# Nanobody mutations against a Mycobacteriales Dabb family protein

The target is a Dabb family protein from Mycobacteriales, possibly a single domain of it, and the nanobody was modelled against a helical patch on its surface. All structures and effects on binding here came from computation, with nothing measured at the bench.

Target sequence: MIKHVVAFKFRSEISDLDQQYIFAALNSFPDDYPTMRNWTLAPNSSNRDDTMSHAFIVEFDTRADLDAYLTGAAHEKFVQEVWRPAVKTQIIVTLESVGSIADSE

Starting nanobody: QVQLAESGGGLVQPGGSLRLSCSASGGLSGIILFGWYRQAPGKQRELVASILLRGGDTTNYADSVKGRFTISRDNVEKRVYLEMNNLKPEDTAVYYCNAIKGGSMYWGQGTQVTVSS

This is the structural model for those sequences.
């Protein structure tokens, strides 16, 4: 089980309507990528840290499924044409379950 | 690749109405989102209306056009429309159709809307 987490903040000039347009595009990804599980896009509700305004979280059964998404032509076009122009800053974390204590190291 | 074509622009008096139309090469298949943007001279391009083509056609509008503009689609004609009512001089702009398909964003060439007495 692979968890892919992207926390982000839009550039200040991106209107609320443009943000909703991009959210609609992001929320359509599970329909385009059947290997995606448990898609979540939500605002950051933390009282402790508001550096990032939103995050999306998605799971894949395998690393290969994640890599197919990340390296696909559609993903690359979305990043170049929609995402990078709109996003001021982001943090990307890809998480994989650790095994039992015996698997440490 | 998708080519978008707008039509329906023109000159209209304040309080008048226009309906813009957008067609996509190959029809609406695979398009997840349409948006209508506008750009007045010397201004930044702004999104005024959008429609999500999945599920029940979710629409959103800029505050400046809410209640006056309506975005819709016609599956038979394979078009997306922007009905513009109660037009004001500040609505004068070039209007662009925009679509997202396969992760890519596509733009039409634009149609001029002029609201003037």
């Amino acid at each position: 089980m692979i968890k892919h987490v992207v926390a982000f903040k839009f550039r200040s000039e991106i209107s609320d309507l443009d943000q909703q347009y991009i959210f609609a595009a992001l929320n359509s990804f599970p329909d385009d990528y059947p290997t995606m599980r448990n898609w979540t896009l939500a605002p950051n509700s933390s009282n402790r840290d508001d550096t990032m305004s939103h995050a999306f979280i998605v799971e894949f059964d395998t690393r290969a499924d994640l890599d197919a998404y990340l390296t696909g032509a559609a993903h690359e076009k979305f990043v170049q044409e929609v995402w990078r122009p709109a996003v001021k800053t982001q943090i990307i974390v890809t998480l994989e379950s650790v095994g039992s204590i015996a698997d440490s190291e | 690749q998708v080519q978008l074509a707008e039509s329906g622009g023109g000159l209209v008096q304040p309080g008048g109405s226009l309906r813009l139309s957008c067609s996509a090469s190959g029809g609406l298949s695979g398009i997840i989102l349409f948006g209508w943007y506008r750009q007045a001279p010397g201004k930044q391009r702004e999104l005024v209306a959008s429609i999500l083509l999945r599920g029940g056609d979710t629409t959103n509008y800029a505050d400046s056009v809410k209640g006056r503009f309506t975005i819709s689609r016609d599956n038979v004609e394979k078009r997306v429309y922007l009905e513009m009512n109660n037009l004001k001089p500040e609505d004068t702009a070039v209007y662009y159709c925009n679509a997202i398909k396969g992760g890519s964003m596509y733009w039409g060439q634009g149609t001029q809307v002029t609201v003037s007495s």

Numbering runs sequentially along each chain, not by an antibody scheme. The target's site comprised Leu17, Asp18, Tyr21, Ala24, Ala25, Ser28, Phe29, Asp31 and Asp32, together with Ala74, Lys77, Phe78, Glu81 and Val82. All three CDRs contacted it at the start, as did framework residues Tyr37 and Leu47. Each mutant was made from, and compared with, the best design so far.

## G35M/R54N

With G35M/R54N, predicted affinity fell sharply. Binder Gly35 in CDR1 had made a backbone hydrogen bond to target Tyr21. Binder Arg54 in CDR2 had formed a salt bridge with target Asp31 and a hydrogen bond to the Ser28 backbone. The mutant had no reliable pose, and either added bulk or lost charge could have been responsible.

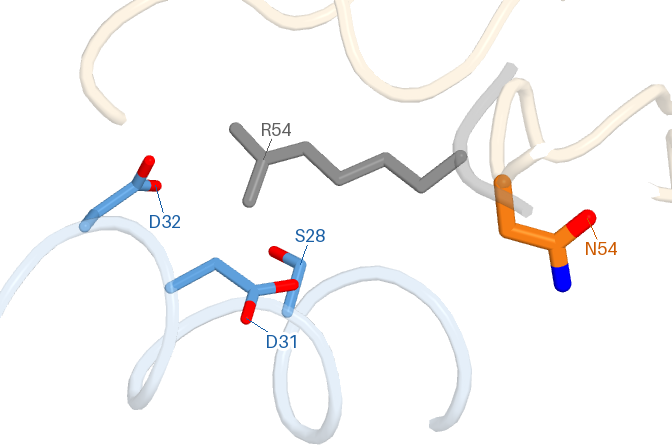
R54N overlaid on the earlier pose near target Ser28, Asp31 and Asp32, with the old side chain gray, the new one orange and target residues blue. Each close-up shows one of several predicted models, with close polar atoms joined by dashes; the text follows the consensus of the predictions, so the two can differ.

## R54Y

R54Y underperformed badly in silico, and its placement was uncertain. Tyrosine is large and can hydrogen bond, but it cannot replace arginine's salt bridge to target Asp31, which suggested that charge mattered here.

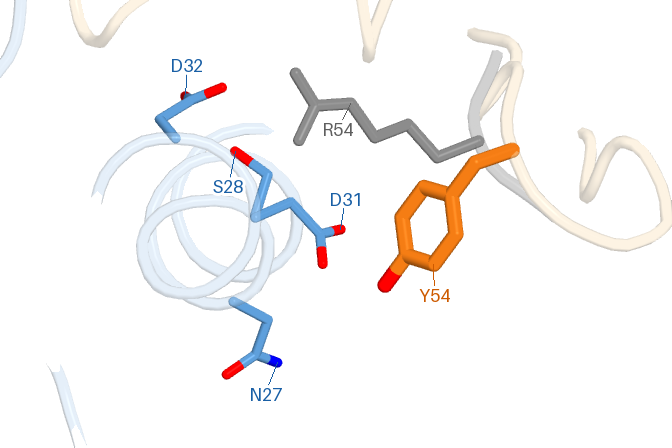
R54Y beside target Ser28, Asp31 and Asp32.

## L33F

Predicted affinity dropped steeply with L33F. Binder Leu33 in CDR1 had nestled against target Tyr21, Ala24 and Ala25. No dependable pose emerged, perhaps because a rigid ring could not fit the space that leucine filled.

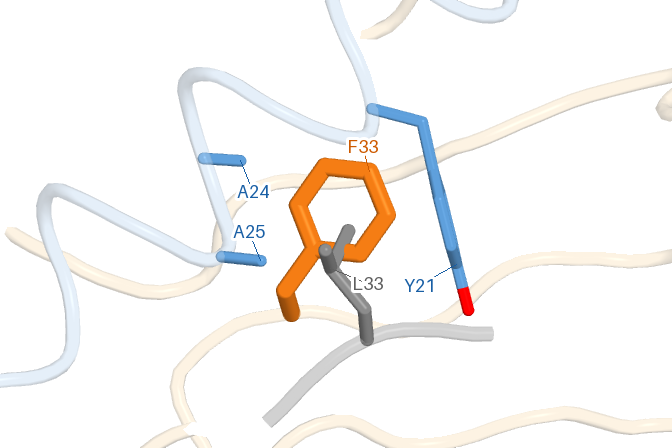
L33F with target Tyr21, Ala24 and Ala25.

## R54S

The R54S mutant underperformed in silico and lacked a well-defined pose. Serine is short and neutral, so the likely cost was again the salt bridge to target Asp31.

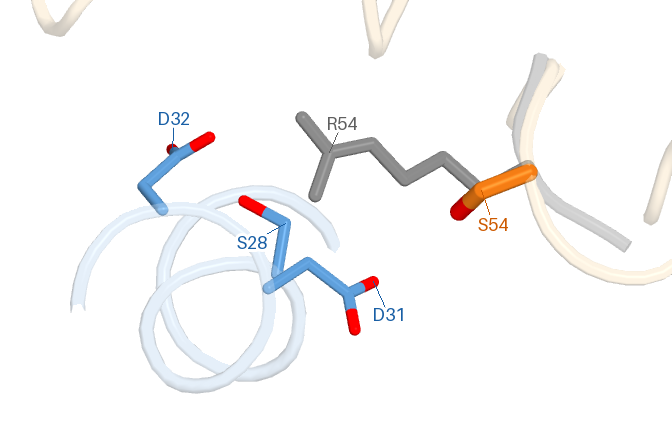
R54S near target Ser28, Asp31 and Asp32.

## G35M/N98L

G35M/N98L brought a large fall in predicted affinity. Binder Gly35 and CDR3 residue Asn98 had both hydrogen bonded to target Tyr21. Methionine may have crowded that ring, and leucine has no polar side chain to offer it. The pose was unresolved, and the effects could not be separated.

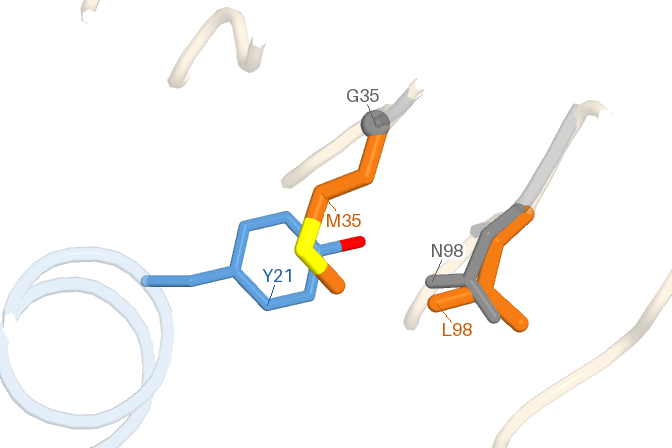
G35M/N98L superimposed on the earlier pose at target Tyr21.

## F34Y/L52Y

Predicted affinity fell with F34Y/L52Y. Binder Phe34 in CDR1 had only grazed target Tyr21, and Leu52 in CDR2 had no consistent partner. Those contacts did not explain why the mutant could not be placed reliably.

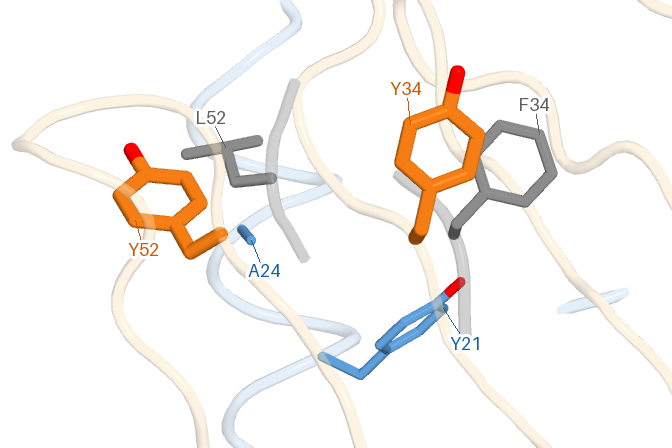
F34Y/L52Y near target Tyr21 and Ala24.

## G35T

G35T lowered predicted affinity and left the binding mode uncertain. Threonine keeps the backbone groups that binder Gly35 offered target Tyr21, but adds a branched side chain. Together with the methionine mutants, this suggested that there was little spare room here.

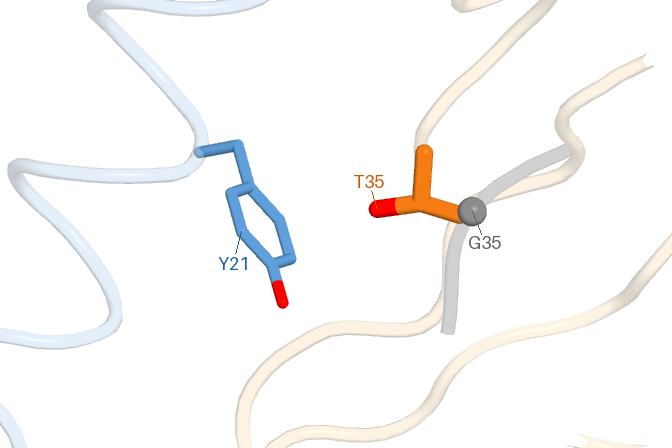
G35T next to target Tyr21.

## S50D

In silico, S50D fared far worse, with no convincing pose. Binder Ser50 in CDR2 had rested against target Tyr21. Aspartate probably put a poorly solvated charge beside that ring, in a region that also held the target's acidic Asp18.

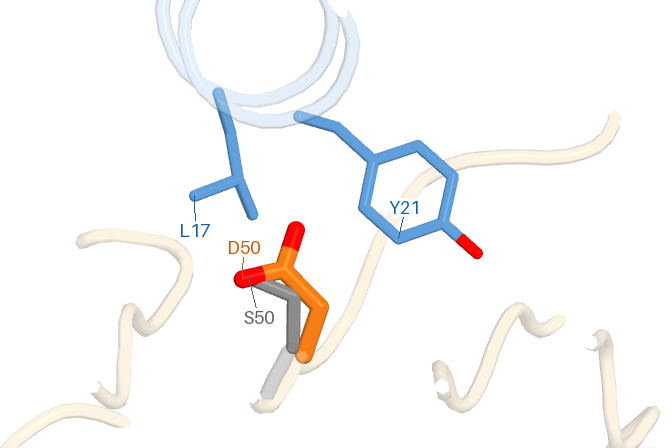
S50D laid onto the earlier pose by target Leu17 and Tyr21.

## L52W/S104F

L52W/S104F underperformed in silico. Binder Leu52 had lacked a regular contact, while Ser104 in CDR3 had lain against target Lys77. The pose became doubtful, and either new aromatic group may have been too bulky.

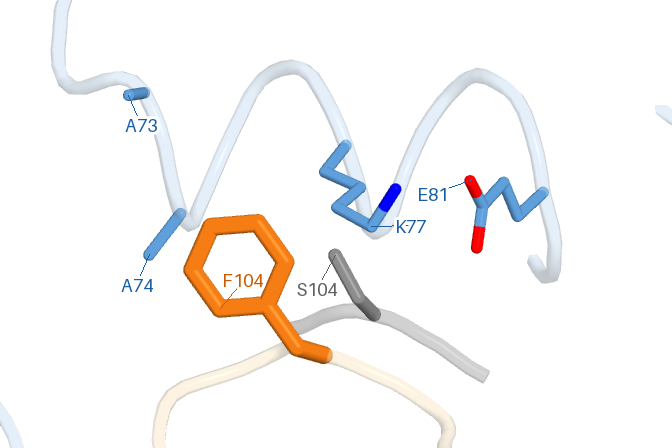
S104F among target Ala74, Lys77 and Glu81.

## F34L/I100F

Predicted affinity rose with F34L/I100F, which became the best design so far. Binder Leu34, like Phe34, only brushed target Tyr21. In CDR3, Ile100 had contacted target Tyr21 and Ala25, whereas Phe100 met Ala25 and Phe78, and binder Met105 now reached Tyr21. The ring plausibly bridged the target's helices better, though neither mutation was tested alone.

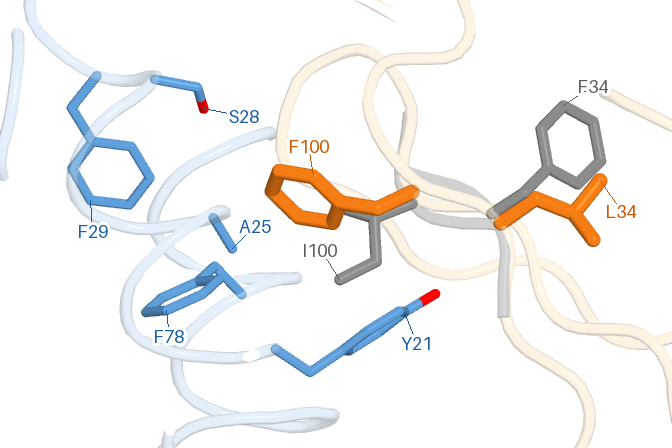
F34L/I100F with target Tyr21, Ala25, Phe29 and Phe78.

## N98F

N98F cut predicted affinity severely. Binder Asn98 had been hydrogen bonding to target Tyr21 through both backbone and side chain. Phenylalanine gave no settled pose, probably because it replaced a compact polar partner with a large nonpolar one.

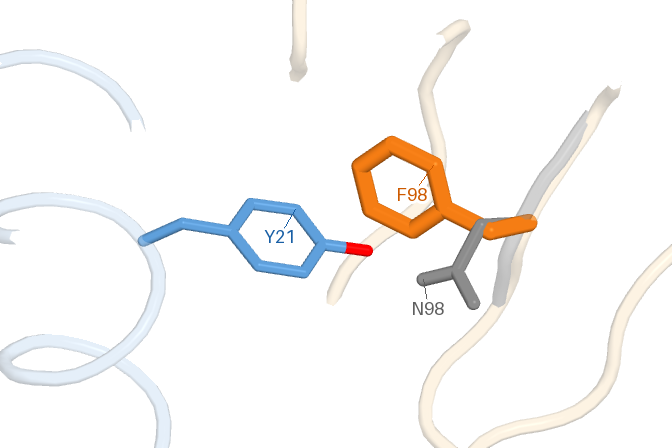
N98F overlaid on the earlier pose at target Tyr21.

## I32R/N98V

The I32R/N98V mutant underperformed by a wide margin in silico, and its pose was unclear. Binder Ile32 in CDR1 had leaned on target Ser28. Valine, though compact, removed the amide that Asn98 presented to target Tyr21, so the loss could not be pinned on Arg32.

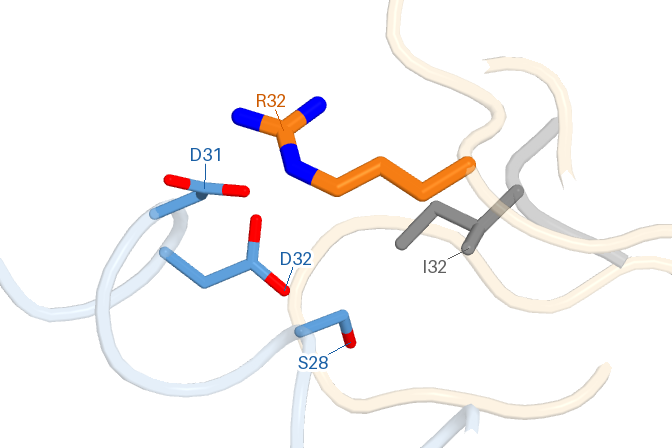
I32R near target Ser28, Asp31 and Asp32.

## S50R/N98W

Predicted affinity plunged with S50R/N98W, and no trustworthy pose was found. Binder Ser50 and Asn98 had both adjoined target Tyr21. Much larger side chains probably crowded it, and once more the Asn98 amide was gone.

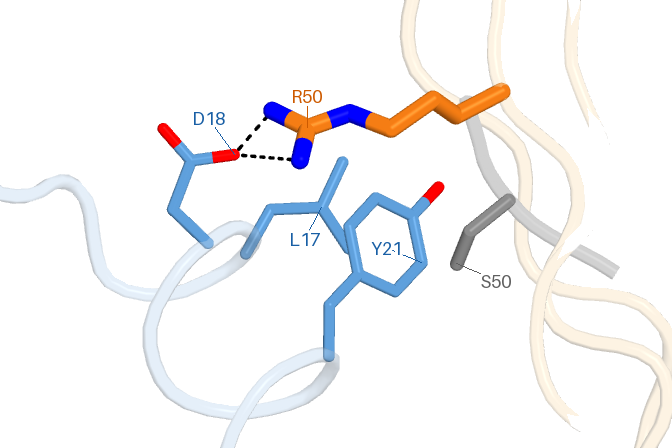
S50R beside target Leu17, Asp18 and Tyr21.

## M105R

M105R greatly reduced predicted affinity. Binder Met105 in CDR3 had contacted target Tyr21 and Val82, with a backbone hydrogen bond to Glu81. Despite that nearby acid, arginine yielded no reliable pose, suggesting that this side chain occupied a greasy patch unsuited to charge.

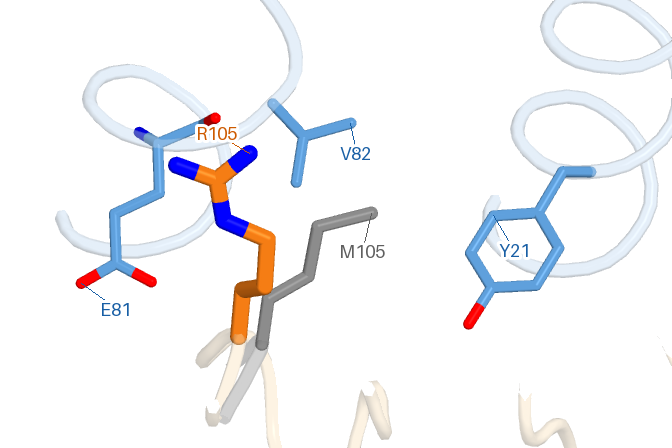
M105R placed on the earlier pose with target Tyr21, Glu81 and Val82.

## L34V

L34V outperformed the best design so far in silico and was carried forward. Binder Val34 made only glancing contact with target Tyr21, as leucine had. The contacts did not explain the gain, which may have come from how CDR1 sat on the nanobody core.

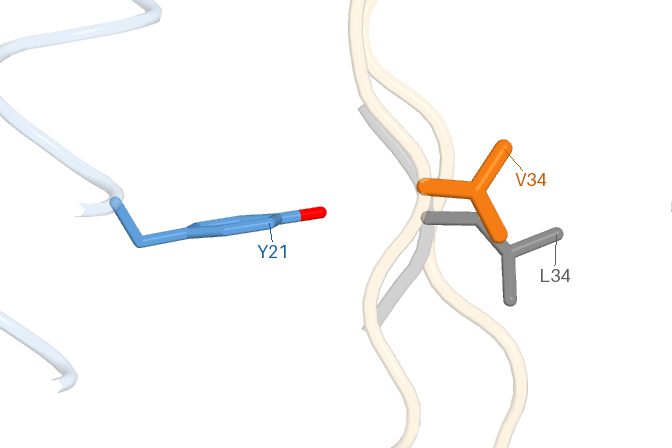
L34V near target Tyr21.

## S50T/G102Y

Predicted affinity was essentially unchanged by S50T/G102Y, and the pair was not kept. Binder Thr50 contacted target Leu17 in place of Tyr21. In CDR3, Tyr102 pressed against target Asp32 and Ala74, which glycine had hardly reached, and binder Arg54 gained a salt bridge to Asp32. However, binder Gly35 and Asn98 lost their backbone hydrogen bonds to target Tyr21, and Tyr37 lost its bond to Asp18. Gains at the edge seemed to be cancelled at the centre.

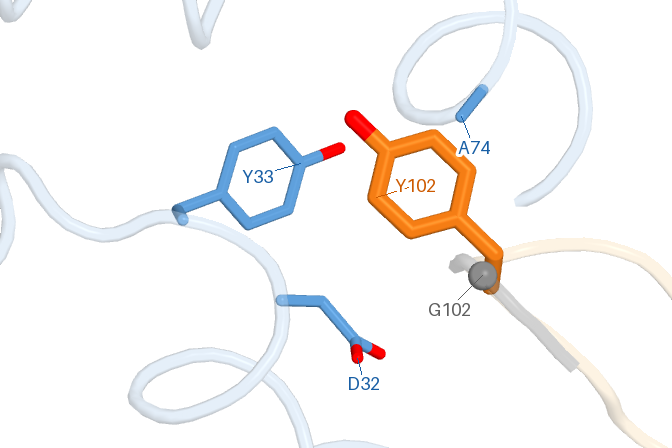
G102Y with target Asp32, Tyr33 and Ala74.

## R54K/M105F

With R54K/M105F, predicted affinity rose, and both mutations were kept. Binder Lys54 preserved the salt bridge to target Asp31 but gave up arginine's contact with Ser28. Phe105 retained methionine's contacts with target Tyr21 and Val82 and its backbone hydrogen bond, by then to Lys77, while adding Ala25 and Phe78. Binder Ser104 gained a hydrogen bond to the target's Ala74 backbone, and binder Tyr106 settled against Lys77. Fuller hydrophobic packing was a plausible cause, but the individual contributions were not isolated.

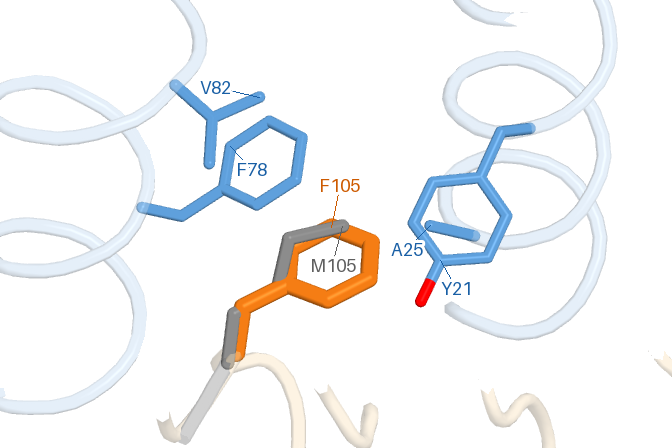
M105F among target Tyr21, Ala25, Phe78 and Val82.

## The final design

The best design overall carried F34V/R54K/I100F/M105F. It far outperformed the starting nanobody in silico, and its interface was predicted with confidence.

Final nanobody: QVQLAESGGGLVQPGGSLRLSCSASGGLSGIILVGWYRQAPGKQRELVASILLKGGDTTNYADSVKGRFTISRDNVEKRVYLEMNNLKPEDTAVYYCNAFKGGSFYWGQGTQVTVSS

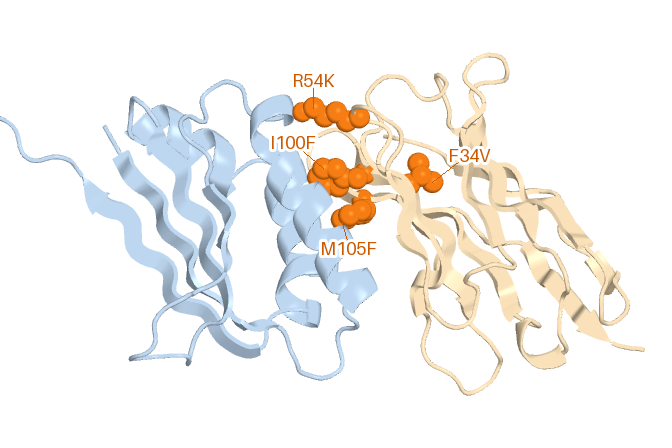
The final complex, with the target pale blue, the binder pale orange and side chains that differ from the start as orange spheres.

## What this target wants from a binder

The predictions favored a close fit around target Tyr21, with leucine at binder position 33, glycine at 35, a small neutral residue at 50 and asparagine at 98. Framework Tyr37 and Leu47 completed this centre and also engaged target Asp18. Every mutant that replaced Leu33, Gly35 or Asn98, or put a charge at 50, had lower predicted affinity.

The target's hydrophobic patch of Ala25, Phe29, Phe78 and Val82 was best served in the models by phenylalanines at binder positions 100 and 105, and arginine at 105 was strongly disfavored. At the rim, the predictions favored arginine or lysine at 54 to pair with target Asp31, and behind the interface they preferred valine to leucine at 34. They argued against neutral residues at 54, against crowding Tyr21, and against trading its hydrogen bonds for peripheral contacts.